# Interface changes in a minibinder against a phage tail assembly protein

The target is a phage tail assembly protein from Pseudomonadota. The site spans its C-terminal helix, the preceding helix and a short helical patch earlier in the chain.

Target sequence: MTSPAEIAAVTSNGPRTETVSLVEPIVRGETTIPSITIRKPRGGELRDLNLQDVAASNVAALLKVIPRISNPPLTDDEADMLDPADLMEIGGIIRGFFMTAAERQAIAMLIAEHQPKS

Starting design, a 91-residue minibinder: SEAEKRFKRLLQKYLYLFLELLLEKGGNLMFVSFEDFKEKVKENSPEKVSEEMYLVFFTIIMTAIDIYIKQNGGLDEEDIREIMEKVKKSM

This is the structural model for those sequences.
Amino acid sequence: MTSPAEIAAVTSNGPRTETVSLVEPIVRGETTIPSITIRKPRGGELRDLNLQDVAASNVAALLKVIPRISNPPLTDDEADMLDPADLMEIGGIIRGFFMTAAERQAIAMLIAEHQPKS
Amino acid sequence: SEAEKRFKRLLQKYLYLFLELLLEKGGNLMFVSFEDFKEKVKENSPEKVSEEMYLVFFTIIMTAIDIYIKQNGGLDEEDIREIMEKVKKSM
């Protein structure tokens, strides 16, 4: 059975930020950025972007939105250097920001139905 | 309700098709795009769905798989096939 904490995390209203530990830290001069915090995009941060592309984890859309919503703010060149695994994780975080309660409930149902028995 | 039952049926069918596509991509989730998913579903499911709903199903399935991977340490080809068989039996 899926633990109550795991179900609650899926079915709750999502947090407004999430932190990613980067598989490949970003080099910035003499320092590195080992993690970034991604916040929920607002309308201005989605300017010139198709919301469906962002929600679907379209790479070009992700590379454009990440500099606008990361802390520390990445440059476009720094976003271009993100490892594909980090891009995929960030895309999932952003996708989670846009989920409705009904969608979260459907996710919880799928997880409960397909848990391997350990 | 009938709408809820239809949604659950489509979700299971679309999960099956997503996992089939995932196997075609060598089990690597990074190579499964929304456009590939939408094309796979349109070619293999005759039931009409509004254009907005493909993204809804995609986001639900992708997120469920992300969580499965985190909870189970991965999703290998054997896992994918087991889930597909379970879904197929329920359809």

All structures and binding outcomes described here are predicted, and none is measured.

In the starting design, binder helices 1 and 3 lie against the target helix that runs from E103 to H114, and helix 4 meets its far end. Helix 3 also reaches target Q52, A56 and R95, while a binder loop covers target P84 and M88. Each design is made from the current lead, the best design so far, which is initially the starting sequence. Changes are carried forward only where stated.

## Helix 1 and accompanying positions

Q12P+M30E+T59G gives a far worse predicted binder. In the lead, Q12 hydrogen-bonds to target E113, M30 rests on target P84 and M88, and T59 lies against target R95. The variant cannot be placed reliably. Proline and glycine may destabilize their helices, and glutamate brings charge to a nonpolar patch, but these effects cannot be separated.

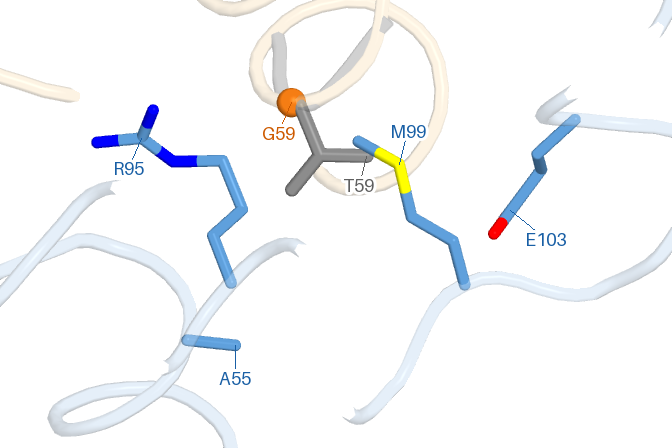
T59G is overlaid on the earlier pose near target A55, R95, M99 and E103, with the old side chain gray, the new one orange and target residues blue. Each close-up shows one of several predicted models, with close polar atoms joined by dashes; some don't hold up in repeat predictions, and the text doesn't count them.

Given L11I+L29W, binding is expected to be about the same. Isoleucine keeps the contact with target L110, and tryptophan settles against target M88, which leucine only grazes. The salt bridge from binder D66 to target R95 is lost, as is the hydrogen bond from binder K86 to the target E113 backbone. These differences may be minor or may cancel.

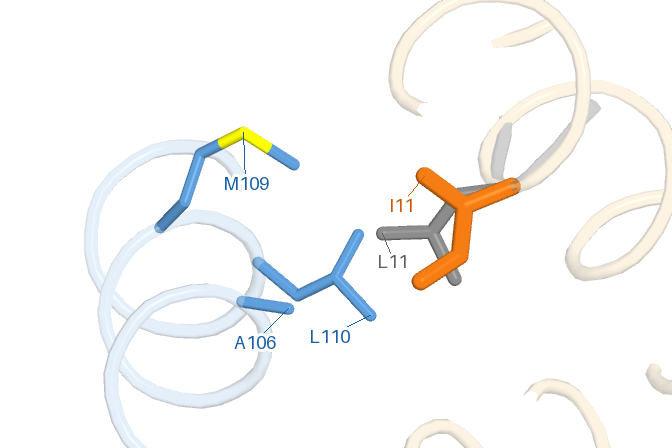
L11I is shown with target A106, M109 and L110.

The L11G substitution sharply reduces predicted affinity. It removes the side chain that meets target L110, and no dependable complex emerges. Both the missing hydrophobic surface and the flexibility of glycine within a helix probably contribute.

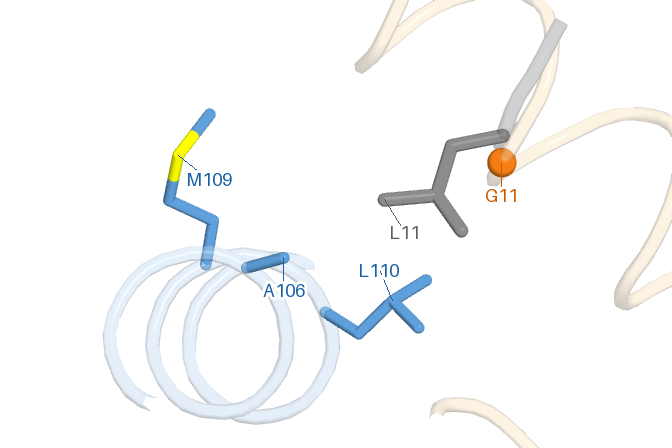
L11G is shown with target A106, M109 and L110.

For Q12T, the predicted outcome is a loss of affinity. Glutamine hydrogen-bonds to target E113, whereas threonine, presumably too short, makes no consistent target contact. The bond from binder K86 to the backbone of the same glutamate also disappears.

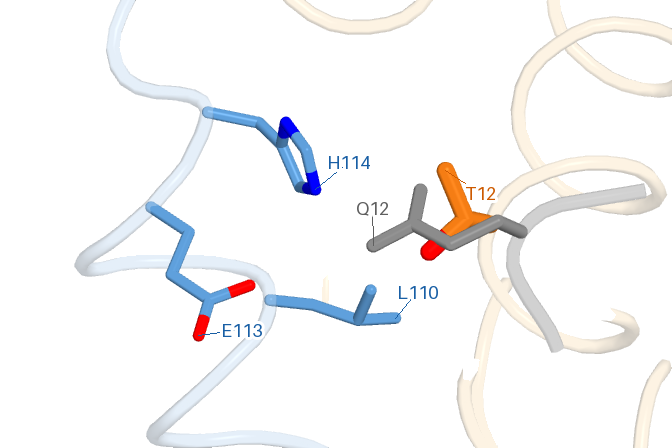
Q12T is shown with target L110, E113 and H114.

## Helix 3 and its flanking contacts

Relative to the current lead, A64L+I67Y+N72H greatly weakens the modelled association. The original residues meet target L110 (from A64), V10 and I111 (from I67), and P116 (from N72). The variant has no well-defined placement. Larger side chains may crowd this face of helix 3, although no single change can be blamed.

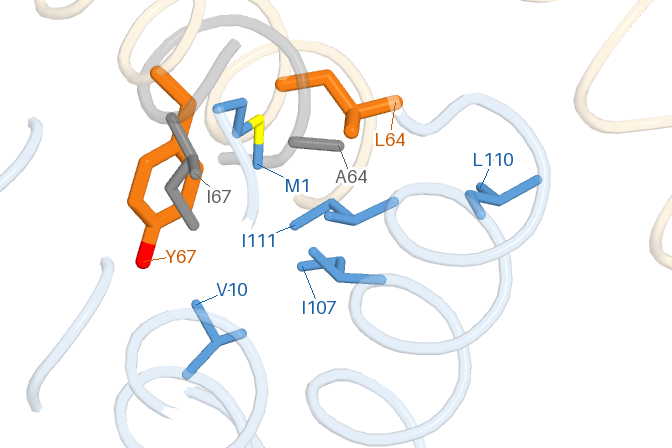
I67Y and A64L are shown with target V10, I107, L110 and I111.

When F7Y+M30Y+F58V is introduced, predicted binding is much weaker. In the lead, F7 covers target A106, M30 covers target P84 and M88, and F58 covers target A56. The new arrangement is too uncertain to read. Added hydroxyls at nonpolar contacts and the loss of a ring over a small alanine are both plausible costs.

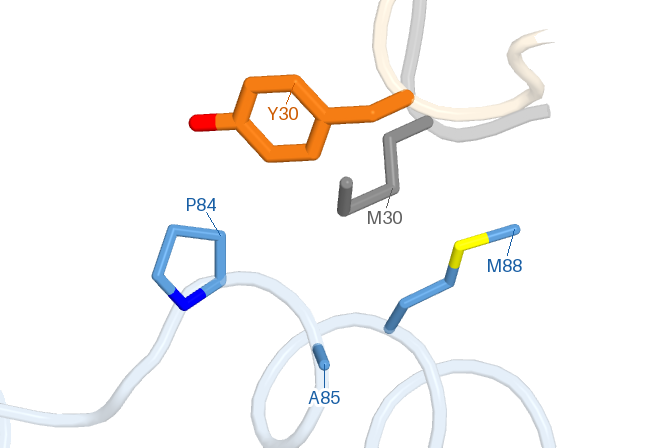
M30Y is overlaid on the earlier pose near target P84, A85 and M88.

T63S gives essentially no change in predicted binding. Serine touches target M99 and I107 as threonine does, suggesting that the methyl group is dispensable. Binder K86 again loses its bond to the target E113 backbone, here without evident penalty.

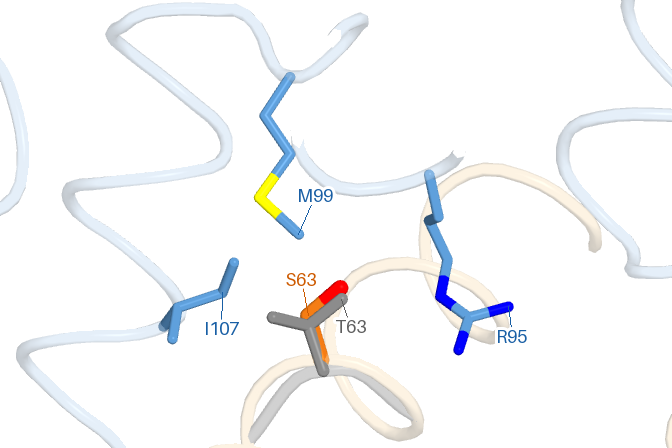
T63S is shown with target R95, M99 and I107.

Given L11K, binding is expected to diminish. Lysine still lies on target L110, and binder V87 gains a contact with target H114, but binder K8 and K86 release target M109 and E113, respectively. The methylenes of lysine probably replace leucine only in part, with the charged tip ill suited to this nonpolar spot.

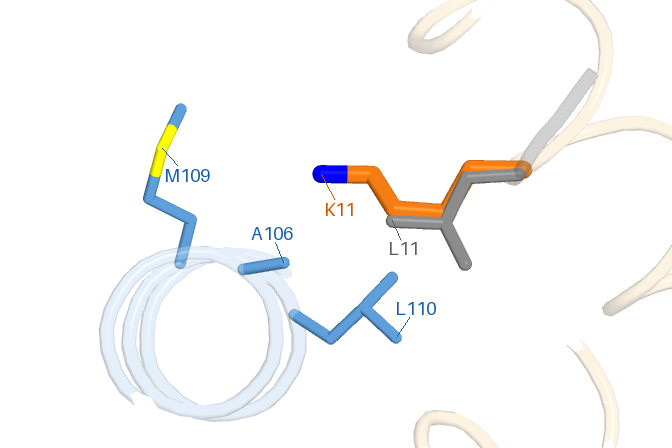
L11K is shown with target A106, M109 and L110.

The N72F substitution is roughly neutral for predicted affinity. Phenylalanine retains the contact with target P116 and adds target Q115. Both lie near the end of the target chain, where extra coverage may be worth little.

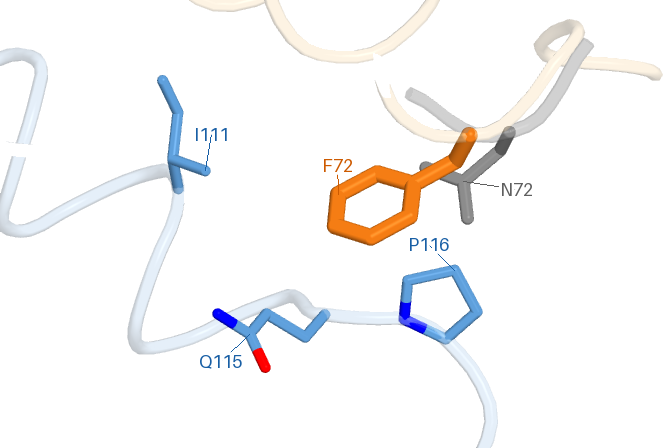
N72F is shown with target I111, Q115 and P116.

For L29E, the predicted outcome is no appreciable change in affinity. Either side chain only brushes target M88, so this loop position probably leaves the new charge in solvent.

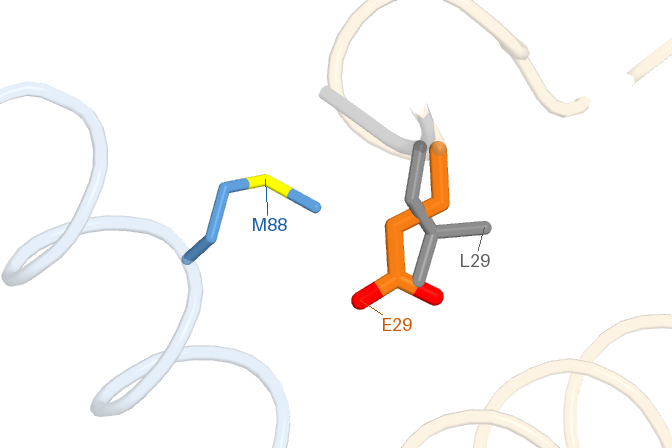
L29E is shown with target M88.

## The surfaces around target R95 and L110

Relative to the current lead, L55F+M62R+A64N severely weakens the modelled association. Beforehand, L55 contacts target Q52 and A56, M62 lies along target R95, and A64 faces target L110. Afterwards the binder has no reliable position. Arginine beside arginine could be repulsive, and asparagine is a poor partner for leucine, but neither change is tested alone.

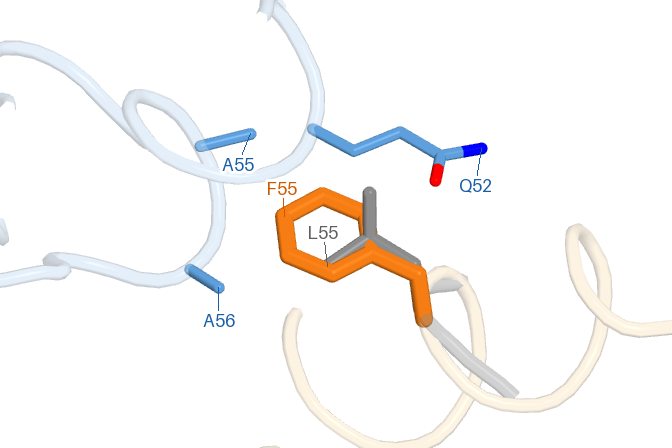
L55F is overlaid on the earlier pose near target Q52, A55 and A56.

When D66Q is introduced, predicted binding improves. Aspartate on helix 3 forms a salt bridge with target R95. Glutamine, one methylene longer, hydrogen-bonds to both R95 and the target M88 backbone, and binder T59 gains a contact with target A55. An amide can donate as well as accept hydrogen bonds, which may suit this spot better than a charge. D66Q is carried forward in the current lead.

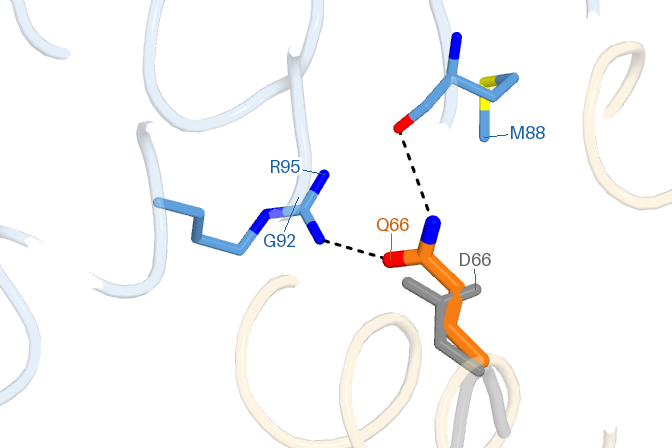
D66Q is shown with target M88, G92 and R95.

L11F gives a worse predicted binder. The ring still meets target L110, but binder K8 leaves target M109, and binder Q12 and K86 both lose their bonds to target E113. The extra bulk may displace helix 1. Together with the isoleucine, glycine and lysine designs, this points to a preference for a medium-sized aliphatic side chain.

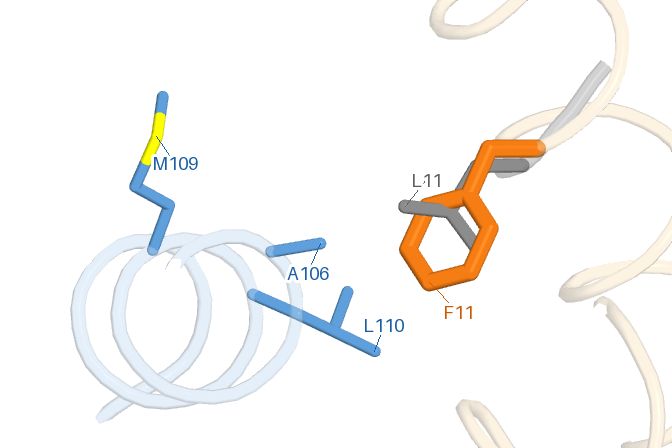
L11F is shown with target A106, M109 and L110.

Given I61E+I83K, expected binding is essentially unaltered. Position 61 has only a glancing contact with target L110 before and after. On helix 4, position 83 trades packing against target H114 for a hydrogen bond to its backbone. Both positions appear to tolerate charge, at least in combination.

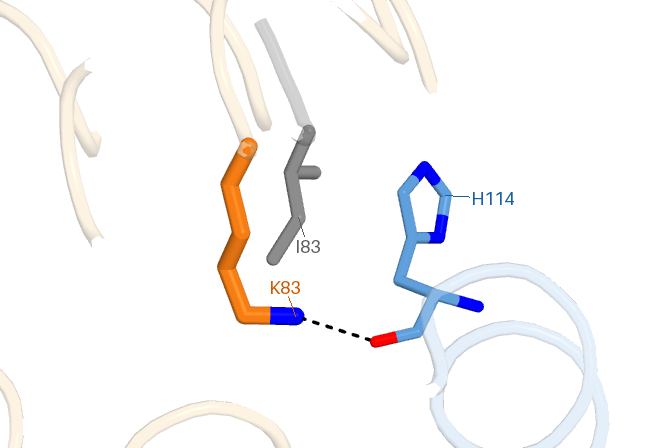
I83K is shown with target H114.

The L55F+T63S pair enhances predicted affinity. Phenylalanine adds target A55 to the contacts with target Q52 and A56. Serine keeps the target I107 contact and the hydrogen bond to target R95 that threonine makes in this lead, but gives up target M99. Binder F34 and T59 lose target A56 and A55, respectively. The earlier neutrality of T63S suggests a role for the ring, but that result precedes D66Q, so the credit is uncertain. Both changes join the current lead.

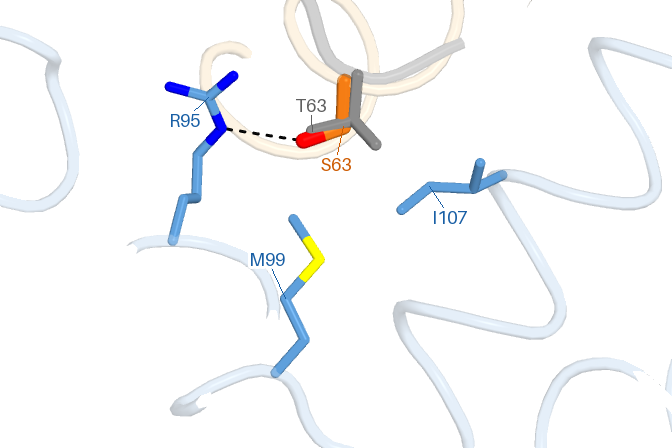
T63S is shown with target R95, M99 and I107.

## The N-terminal portions of helices 1 and 3

For K8I, the predicted outcome is a large loss of affinity. Lysine lies against target M109, and with isoleucine no trustworthy complex is obtained. A shorter, branched side chain may fit poorly, but that one contact does not explain the size of the effect.

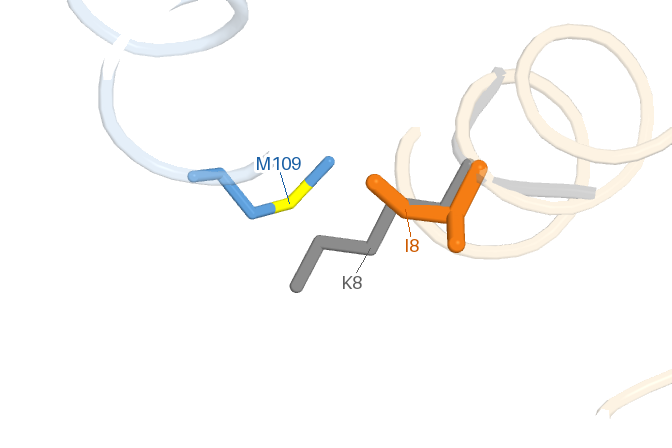
K8I is overlaid on the earlier pose near target M109.

Relative to the current lead, K8W+F55Q+A64P greatly weakens the computed association. The replaced residues touch target M109, the target Q52/A55/A56 patch and target L110, respectively, and the variant's contacts cannot be assigned. Proline may distort helix 3, glutamine offers less nonpolar surface, and tryptophan may be too bulky. Their individual shares are unknown.

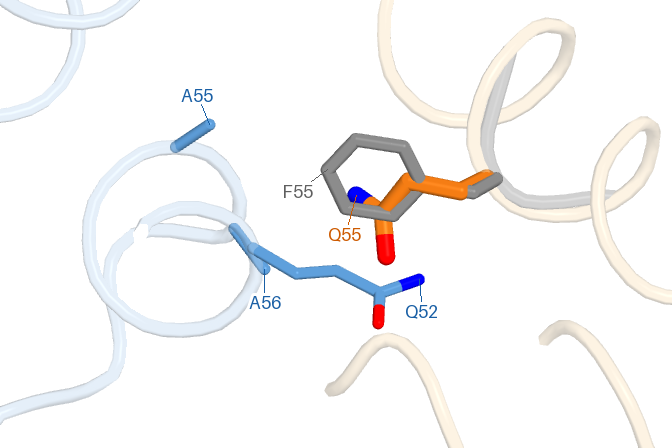
F55Q is overlaid on the earlier pose near target Q52, A55 and A56.

When F55L+I60V+M62L is introduced, predicted binding improves. The restored L55 touches only target Q52, while binder T59 regains target A55. V60 keeps the contacts of isoleucine with target E103, A106 and I107, and L62 replaces methionine along target R95. More compact side chains may let helix 3 seat better, although the contacts do not establish a cause. This design becomes the current lead.

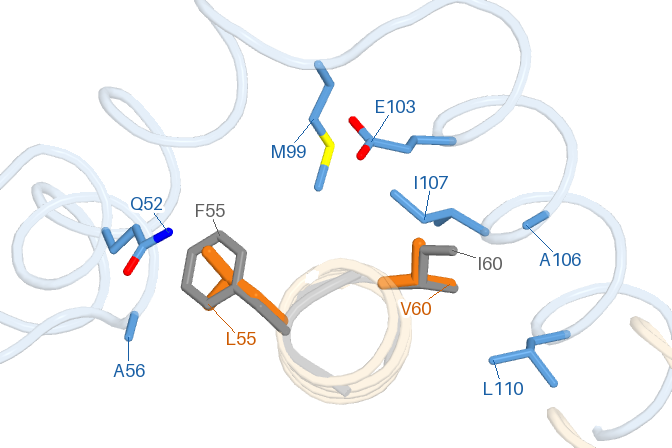
I60V and F55L are shown with target Q52, A56, E103, A106 and I107.

M30A+T59R+Y68L gives a worse predicted binder. Alanine keeps target M88 but loses target P84. Arginine stays on target R95 and forms a salt bridge with target E103, while leaving target A55. Position 68 shifts from target P116 to target I111 and Q115. Binder F34, N72 and L75 gain contacts with target A56, Q115 and P116, respectively. The new interactions apparently fail to repay the lost packing, though no change is isolated.

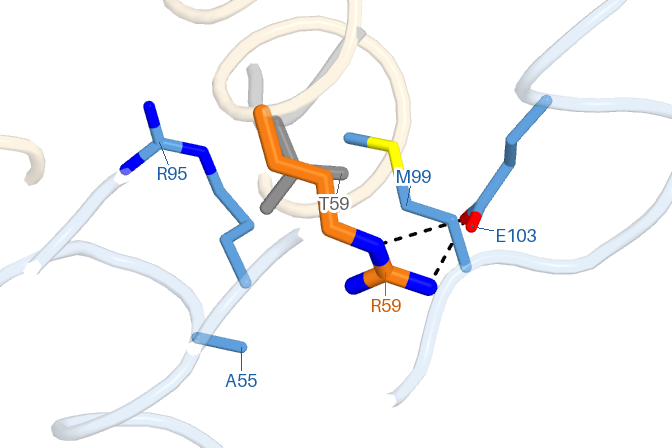
T59R is shown with target A55, R95, M99 and E103.

## The complete interface

The best design overall is the lead produced by F55L+I60V+M62L. It differs from the start by I60V+M62L+T63S+D66Q, has a confidently modelled interface, and is predicted to bind far better.

Final sequence: SEAEKRFKRLLQKYLYLFLELLLEKGGNLMFVSFEDFKEKVKENSPEKVSEEMYLVFFTVILSAIQIYIKQNGGLDEEDIREIMEKVKKSM

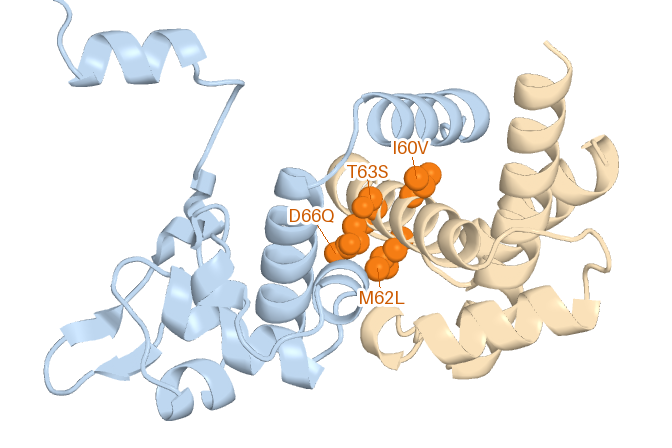
The final complex is shown with the target pale blue, the binder pale orange and the side chains that differ from the start as orange spheres.

The predictions favor a helix 3 that presents compact side chains and neutral hydrogen-bonding groups. The clearest single gain is binder Q66, which links target R95 to the target M88 backbone. Binder L62 and S63 also meet R95, and V60 fits against target E103, A106 and I107, although these three are favored only as parts of combinations. Position 55 accommodates leucine or phenylalanine.

On helix 1, the predictions favor leucine or isoleucine at 11 against target L110, glutamine at 12 to reach target E113, and lysine at 8 beside target M109. Binder F7, M30, F58, T59, A64, I67 and Y68 supply further packing and seem best retained, on the evidence of combined changes only. Positions 29, 61, 72 and 83 tolerate the replacements tried.

The predictions disfavor glycine, lysine or phenylalanine at 11 and the shorter, branched replacements at 8 and 12. Less directly, they argue against proline or glycine within the contacting helices and against bulk or polarity at 64. Added contacts alone do not reliably raise predicted affinity for this target.